# Replacements in a minibinder for a HypC/HybG/HupF family chaperone

The target is a HypC/HybG/HupF family hydrogenase formation chaperone from a Hadesarchaea archaeon.

Target sequence: MCWGVPAKIVKVEGLYAHVDFGGVKKQVLVGVEDIREGEIAVVHAGLIIGKIDEKSLAENLEFYREVIAANFMAEGLSSEEARKRAEEEIKKILQK

Starting binder: GLSRSEVIRRLRRMHLFELRFEAALRRGRGVAAFSREELERFRRDFPLVEAAVAAENPSPFEFLDIMARARDEAFADYRRRNQ

Modelled complex:
């Protein structure tokens, strides 16, 4: 996933979580309910936006779409084109 | 005070606003990239967004600093109650 980075949740402290990006540990903000130590989070720009599993993807699909579109707008795409590209990325994720 | 769920919901909305506003600032548009309705929705969710909007077109660095302070202020009560 080029719009989010997987990291293992090491510890949860209120609104923050300590995560491990393959040996690099960082503190990030918690942006989803029901995270637990040992789970694999999807992290975008310092915020946990989801977890690696089908239920979390389904429950957070609209938020993922919005984050992906915002990333394309940050790259310079118009709002309309960014949303189109975000839908294409979501379809690729769902095809699995 | 705010519940954990409400704080998380606000963090998600702040995240989306930050991404869009920063991108707009980098293209020299700032608040002009948003409709009046969009700005009002963001202002309702994040009272300190009014400070960012009132600054008109802060530099991207200034904007991120404002948002970091807004997060700290908005959630200070929640953190205090959960220590």
């Amino acid at each position: 996933m080029c719009w989010g980075v997987p990291a293992k949740i090491v510890k949860v402290e209120g609104l923050y979580a300590h995560v491990d990006f393959g040996g690099v540990k960082k503190q990030v903000l918690v942006g989803v309910e029901d995270i637990r130590e040992g789970e694999i989070a999807v992290v975008h720009a310092g915020l946990i936006i989801g977890k690696i599993d089908e239920k979390s993807l389904a429950e957070n699909l609209e938020f993922y779409r919005e984050v992906i579109a915002a990333n394309f707008m940050a790259e310079g795409l118009s709002s309309e084109e960014a949303r189109k590209r975000a839908e294409e990325e979501i379809k690729k994720i769902l095809q699995k | 005070g705010l519940s954990r769920s409400e704080v998380i919901r606000r963090l998600r909305r702040m995240h989306l606003f930050e991404l869009r506003f920063e991108a707009a600032l980098r293209r020299g548009r700032g608040v002009a990239a948003f409709s009046r309705e969009e700005l009002e929705r963001f202002r309702r969710d994040f009272p300190l967004v009014e400070a960012a909007v009132a600054a008109e077109n802060p530099s991207p660095f200034e904007f991120l600093d404002i948002m970091a302070r807004a997060r700290d202020e908005a959630f200070a009560d929640y953190r205090r109650r959960n220590q």

Every structure and every effect on binding described here is computed, not measured.

## Step 1: R27Q

What does glutamine do in place of R27, in the binder's first helix? It is predicted to be beneficial. Arginine only grazes target M73, A74 and G76, whereas glutamine hydrogen-bonds to the backbone of target M73 and L77. The shorter amide probably suits that distance better. R27Q enters the running best.

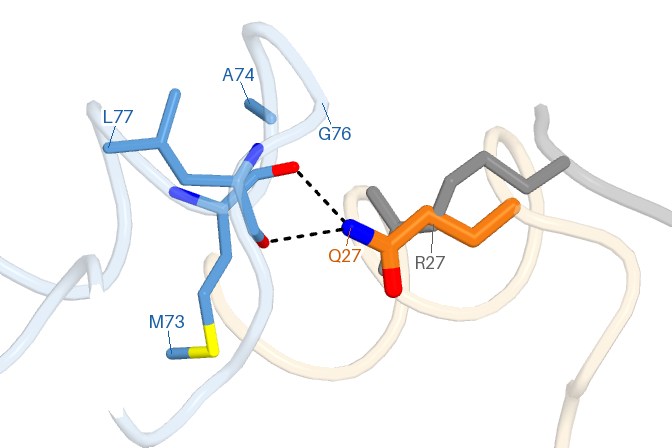
R27Q beside target M73, A74, G76 and L77, with the old side chain gray, the new one orange and target residues blue. Only one of the repeated predictions is pictured each time, with dashes for its possible hydrogen bonds; a bond that most other predictions lack is treated as absent in the text.

## Step 2: H15Y

How does tyrosine fare at position 15 of the same helix? The result is a large predicted loss. Histidine hydrogen-bonds to target H44 and its backbone and touches target A45, L47 and F63. The variant has no reliable placement on the target, so its contacts cannot explain why.

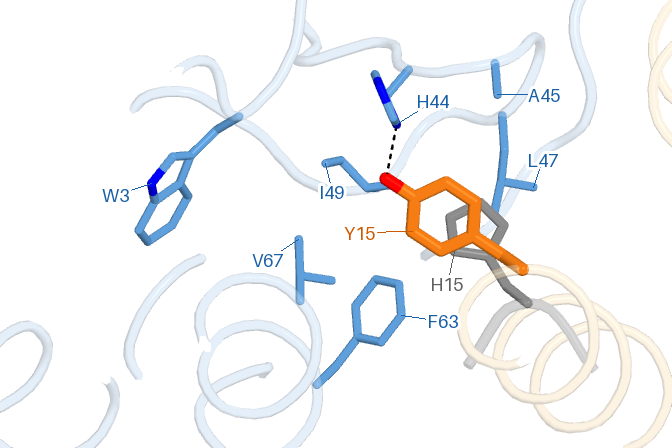
H15Y with target H44, A45, L47, I49, F63 and V67.

## Step 3: H15F

What about phenylalanine there? It makes a far better predicted binder. The hydrogen bonds go, but the ring lies against target H44, L47, I49, F63 and V67, a mostly hydrophobic patch that plausibly suits it. Elsewhere, binder R4 gains a salt bridge to target E33, and binder N57 and F61 gain contacts with target Q27 and V28, respectively. H15F is carried forward.

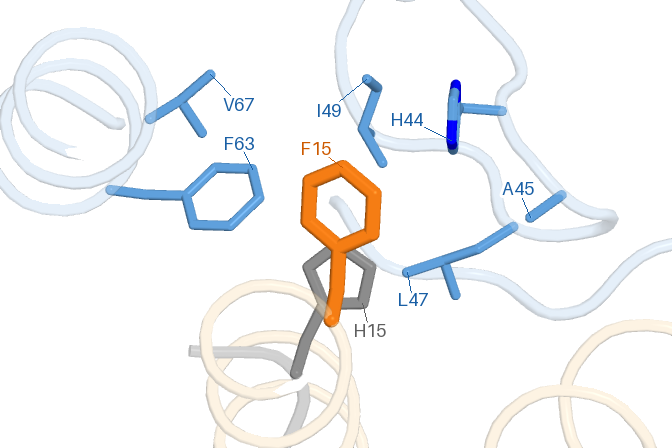
H15F with target H44, A45, L47, I49, F63 and V67.

## Step 4: F61S

What happens when F61, in a binder loop, becomes serine? This is expected to hurt badly. Phenylalanine covers target Y16, Q27, V28 and L29, while serine keeps no lasting contact and the binder sits differently. The ring appears to anchor this part of the interface.

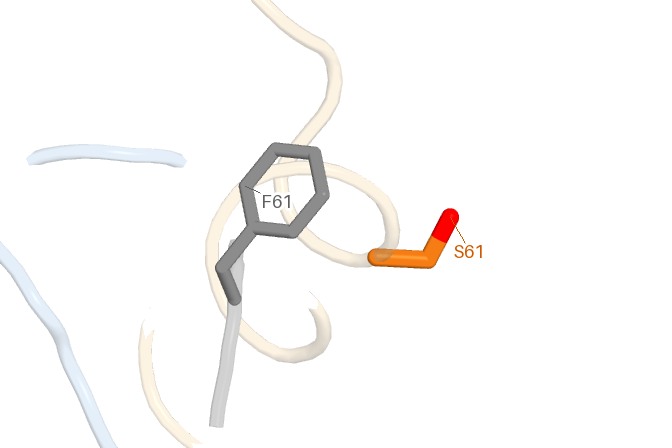
F61S, with the old binder laid onto the new pose and no target residue near enough to draw.

## Step 5: F15I

How does isoleucine compare with the binder's F15? It is predicted to be strongly deleterious, and no dependable complex emerges. Isoleucine is hydrophobic too, but its shorter, branched shape may not span target H44, L47, I49, F63 and V67 as a flat ring does.

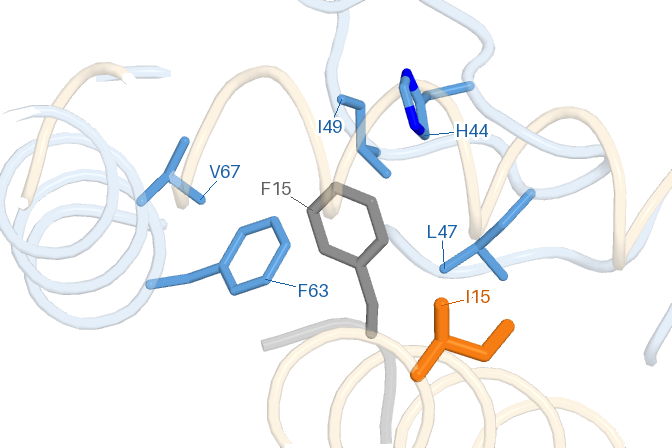
F15I, laid onto the earlier pose, with target H44, L47, I49, F63 and V67.

## Step 6: A52S

What follows from serine at A52, in the binder's second helix? A large loss is predicted, with the binder's position left uncertain. Alanine merely brushes target L15, which does little to explain so large an effect.

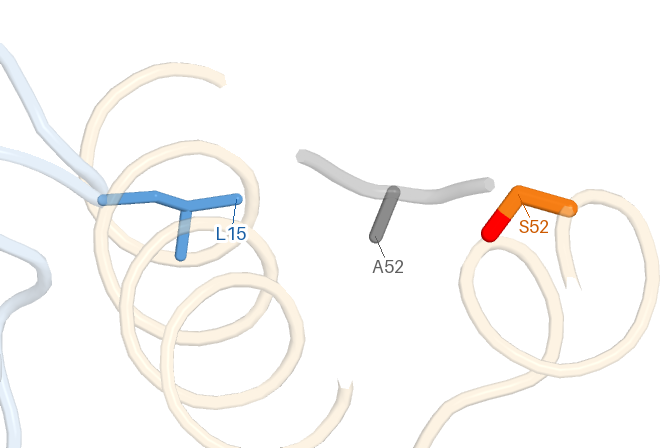
A52S, laid onto the earlier pose, with target L15.

## Step 7: R4A

What if R4, early in the first helix, is trimmed to alanine? The variant is a much poorer predicted binder, with no trustworthy arrangement. Arginine hydrogen-bonds to the backbone of target G14, touches target G14 and L15, and pairs with target E33. Alanine lacks the reach and charge that these contacts seem to need.

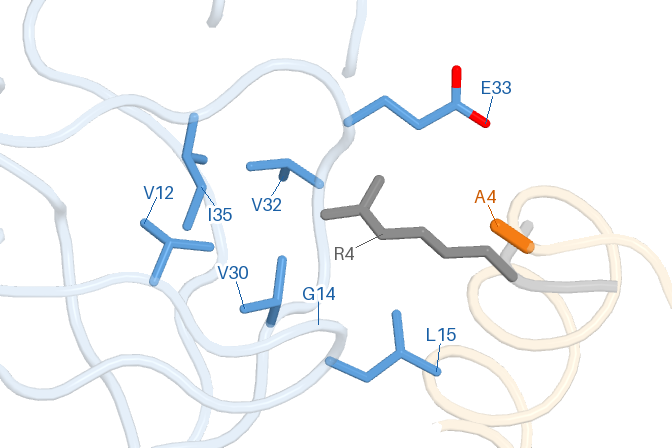
R4A with target residues including G14, L15 and E33.

## Step 8: S5N

How does asparagine do at the binder's neighboring S5? It is expected to hurt greatly. Serine hydrogen-bonds to target E33, and the variant finds no clear way to sit. Asparagine can also donate a hydrogen bond, so size or geometry may be the difficulty.

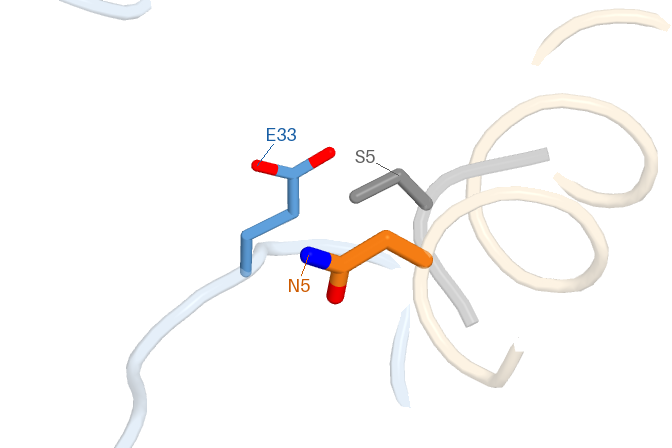
S5N with target E33.

## Step 9: L16N

What does asparagine do in place of L16, midway along the first helix? It brings a large predicted loss and an ill-defined complex. Leucine rests against target F63, E66 and V67, and a polar amide is probably a poor partner for that largely nonpolar stretch of helix.

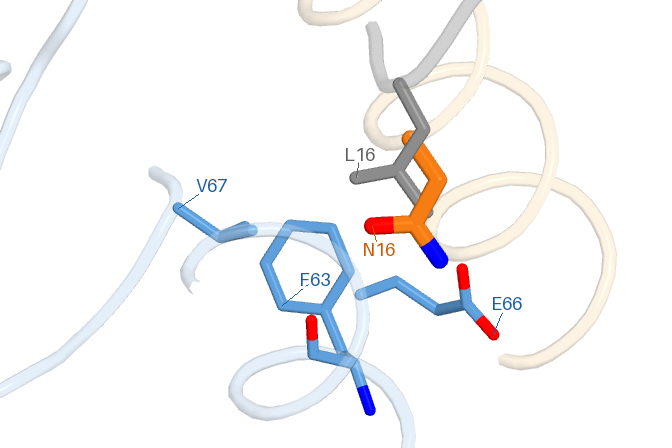
L16N, laid onto the earlier pose, with target F63, E66 and V67.

## Step 10: E62W

What is the effect of tryptophan at E62, where the binder's third helix begins? It is predicted to be highly deleterious. Glutamate lies against target A45, while the variant cannot be placed with confidence. The bulky indole may lack room beside this target loop.

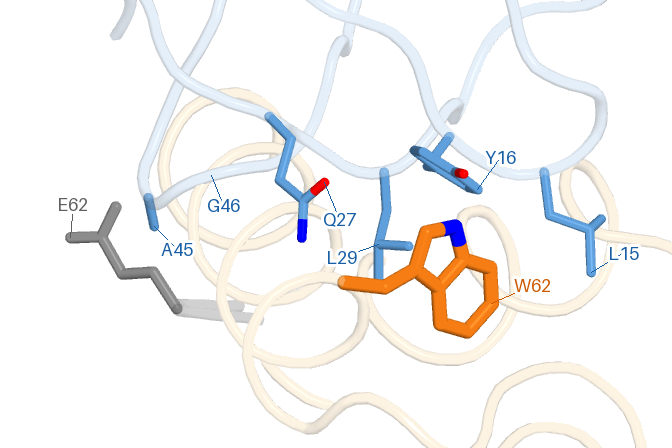
E62W, laid onto the earlier pose, with target residues including L29, A45 and G46.

## Step 11: L11F

How does phenylalanine compare with L11 in the first helix? Predicted binding falls steeply, and no convincing complex forms. Leucine nestles against target L29 and L47. Both side chains are hydrophobic, which suggests that the space is too tight for a ring.

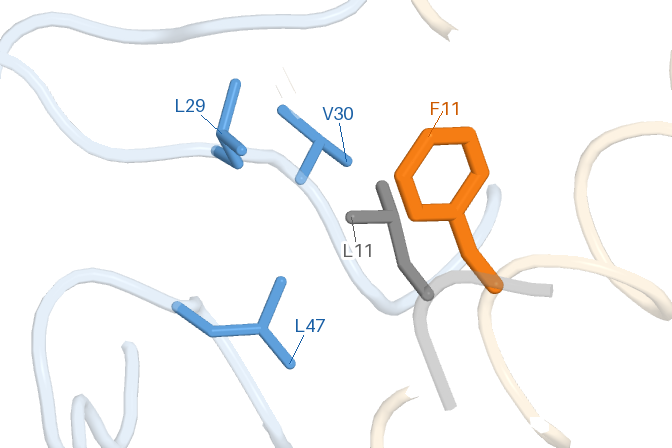
L11F, laid onto the earlier pose, with target L29, V30 and L47.

## Step 12: S59E

What comes of glutamate at S59, in the binder loop before the third helix? It is expected to help. Serine hydrogen-bonds to target Q27, which glutamate hardly reaches, and binder R12 loses its nonpolar contact with target G31. These contacts do not account for the gain. S59E joins R27Q and H15F in the running best.

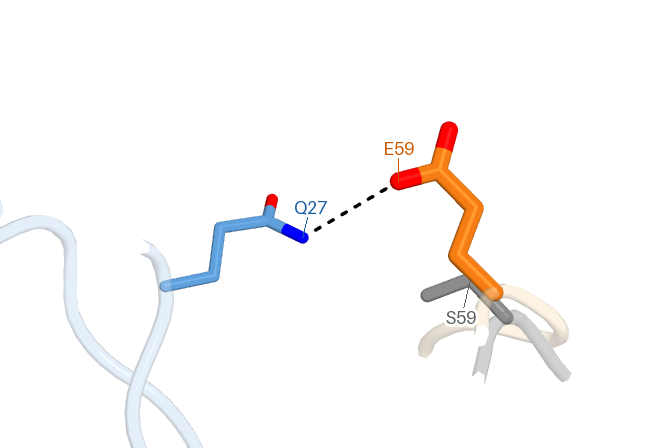
S59E with target Q27.

## Step 13: R12M

What changes when R12, in the first helix, becomes methionine? The predicted loss is large. Arginine hydrogen-bonds to target N60 and the backbone of G31, and touches target F63. Methionine offers only nonpolar contact with target N60, F63 and Y64, and binder I8, F15 and L19 each lose a contact. The hydrogen bonds probably help seat the helix.

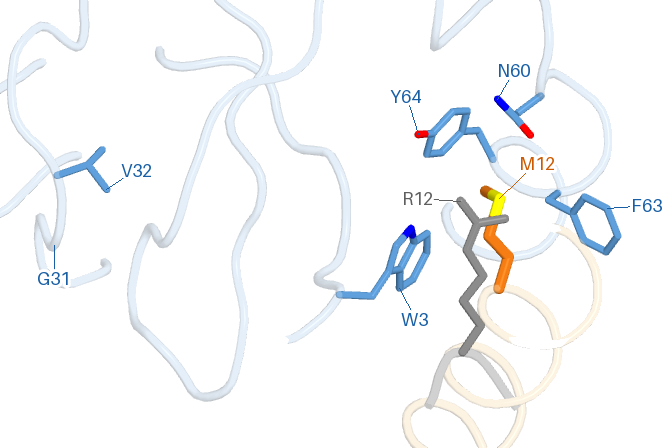
R12M with target residues including G31, N60, F63 and Y64.

## Step 14: L19F

How does phenylalanine serve at L19, further along that helix? It gives a far poorer predicted binder. Leucine meets target V67 and A70; the ring keeps V67 but trades A70 for target H44 and A45. Binder R4 and E62 also lose contacts, with target G14 and G46 respectively, so the extra bulk may nudge the binder out of place.

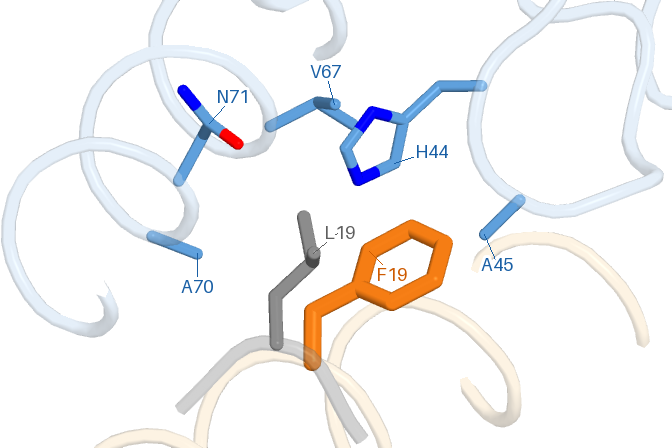
L19F with target H44, A45, V67, A70 and N71.

## Step 15: F15H

What if the binder's position 15 returns to histidine? This is predicted to be deleterious. The hydrogen bonds to target H44 come back, but contact with target I49 and V67 goes. Binder R12 and L19 gain contacts, while binder R4, E62 and F63 lose some. As in step 3, covering the hydrophobic patch seems worth more than those hydrogen bonds.

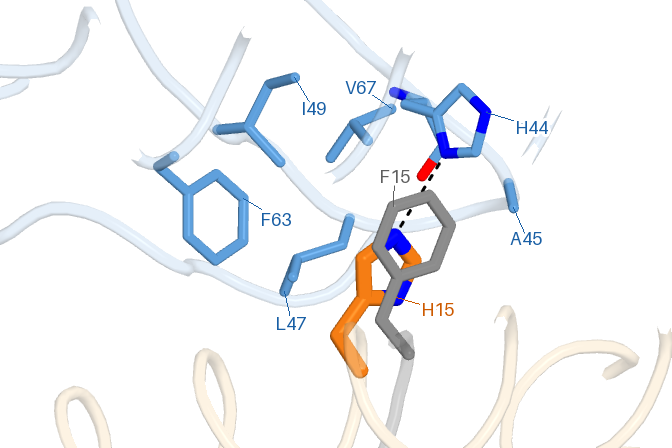
F15H with target H44, A45, L47, I49, F63 and V67.

## Step 16: A23I

What does isoleucine do at A23, late in the first helix? It is expected to hurt considerably. Alanine sits against target M73 and A74, and isoleucine adds target A70. However, binder R26 loses its backbone hydrogen bond and other contact with target A74, and binder E62 parts from target G46. The larger side chain may prop the helices apart.

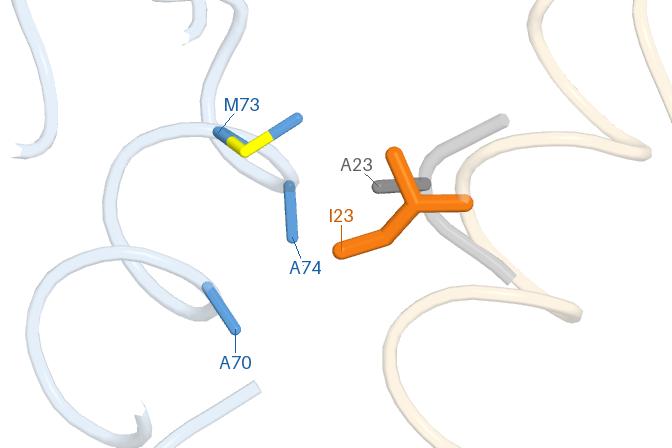
A23I with target A70, M73 and A74.

## Step 17: F15Y

How does tyrosine compare with the binder's F15 now? It is predicted to be neutral, so phenylalanine stays. Tyrosine touches the same target residues, H44, L47, I49, F63 and V67, and adds a hydrogen bond to H44, while binder I8 loses touch with target V32. The variant that fared so poorly in step 2 differs from this one only in lacking S59E. Tyrosine's effect thus seems to depend on context, for reasons the contacts do not reveal.

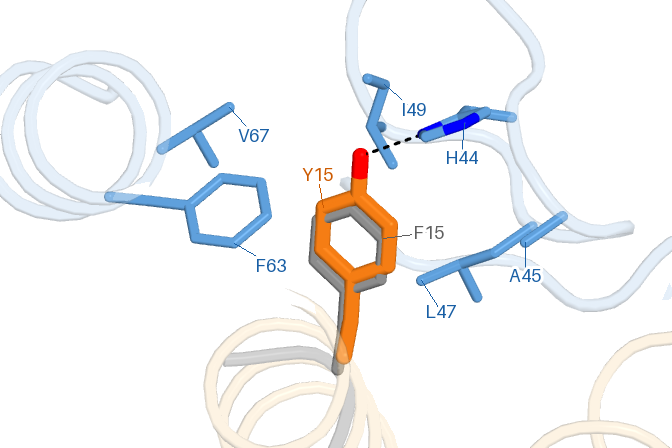
F15Y with target H44, A45, L47, I49, F63 and V67.

## The final design

The best design carries H15F/R27Q/S59E. It is a far better predicted binder than the start, and its modelled interface is confident.

Final binder: GLSRSEVIRRLRRMFLFELRFEAALRQGRGVAAFSREELERFRRDFPLVEAAVAAENPEPFEFLDIMARARDEAFADYRRRNQ

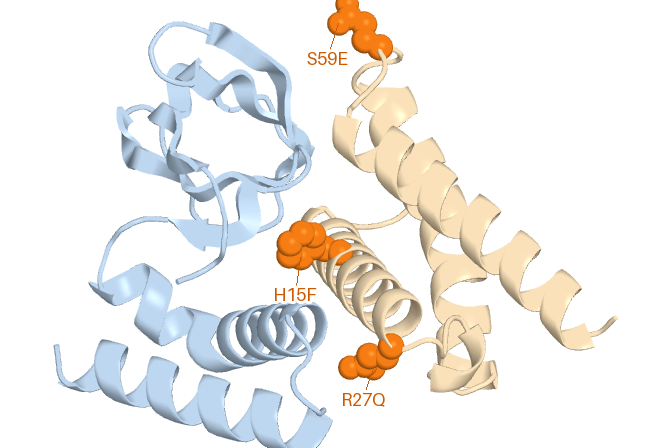
The final complex, with the target pale blue, the binder pale orange and the side chains that differ from the start as orange spheres.

## What this target wants from a binder

The predictions favor a six-membered aromatic ring at binder position 15, covering target H44, L47, I49, F63 and V67. Phenylalanine does well, tyrosine matches it only alongside S59E, histidine is poorer and isoleucine much poorer. A second ring, binder F61, appears to anchor the loop against target Y16 and Q27 through L29.

Along the first helix, the predictions favor leucines at 11, 16 and 19 and a small alanine at 23. They also favor keeping the polar contacts: binder R4 with target G14 and E33, binder S5 with target E33, and binder R12 with target G31 and N60. Glutamine at binder 27 and glutamate at 59 bring predicted gains, though neither is among the final design's main contacts.

The replacements to avoid, by these predictions, add bulk at binder 11, 19, 23 or 62, put a small polar residue at 16 or 61, or remove either anchoring arginine. Even the modest S5N and A52S carry large predicted losses.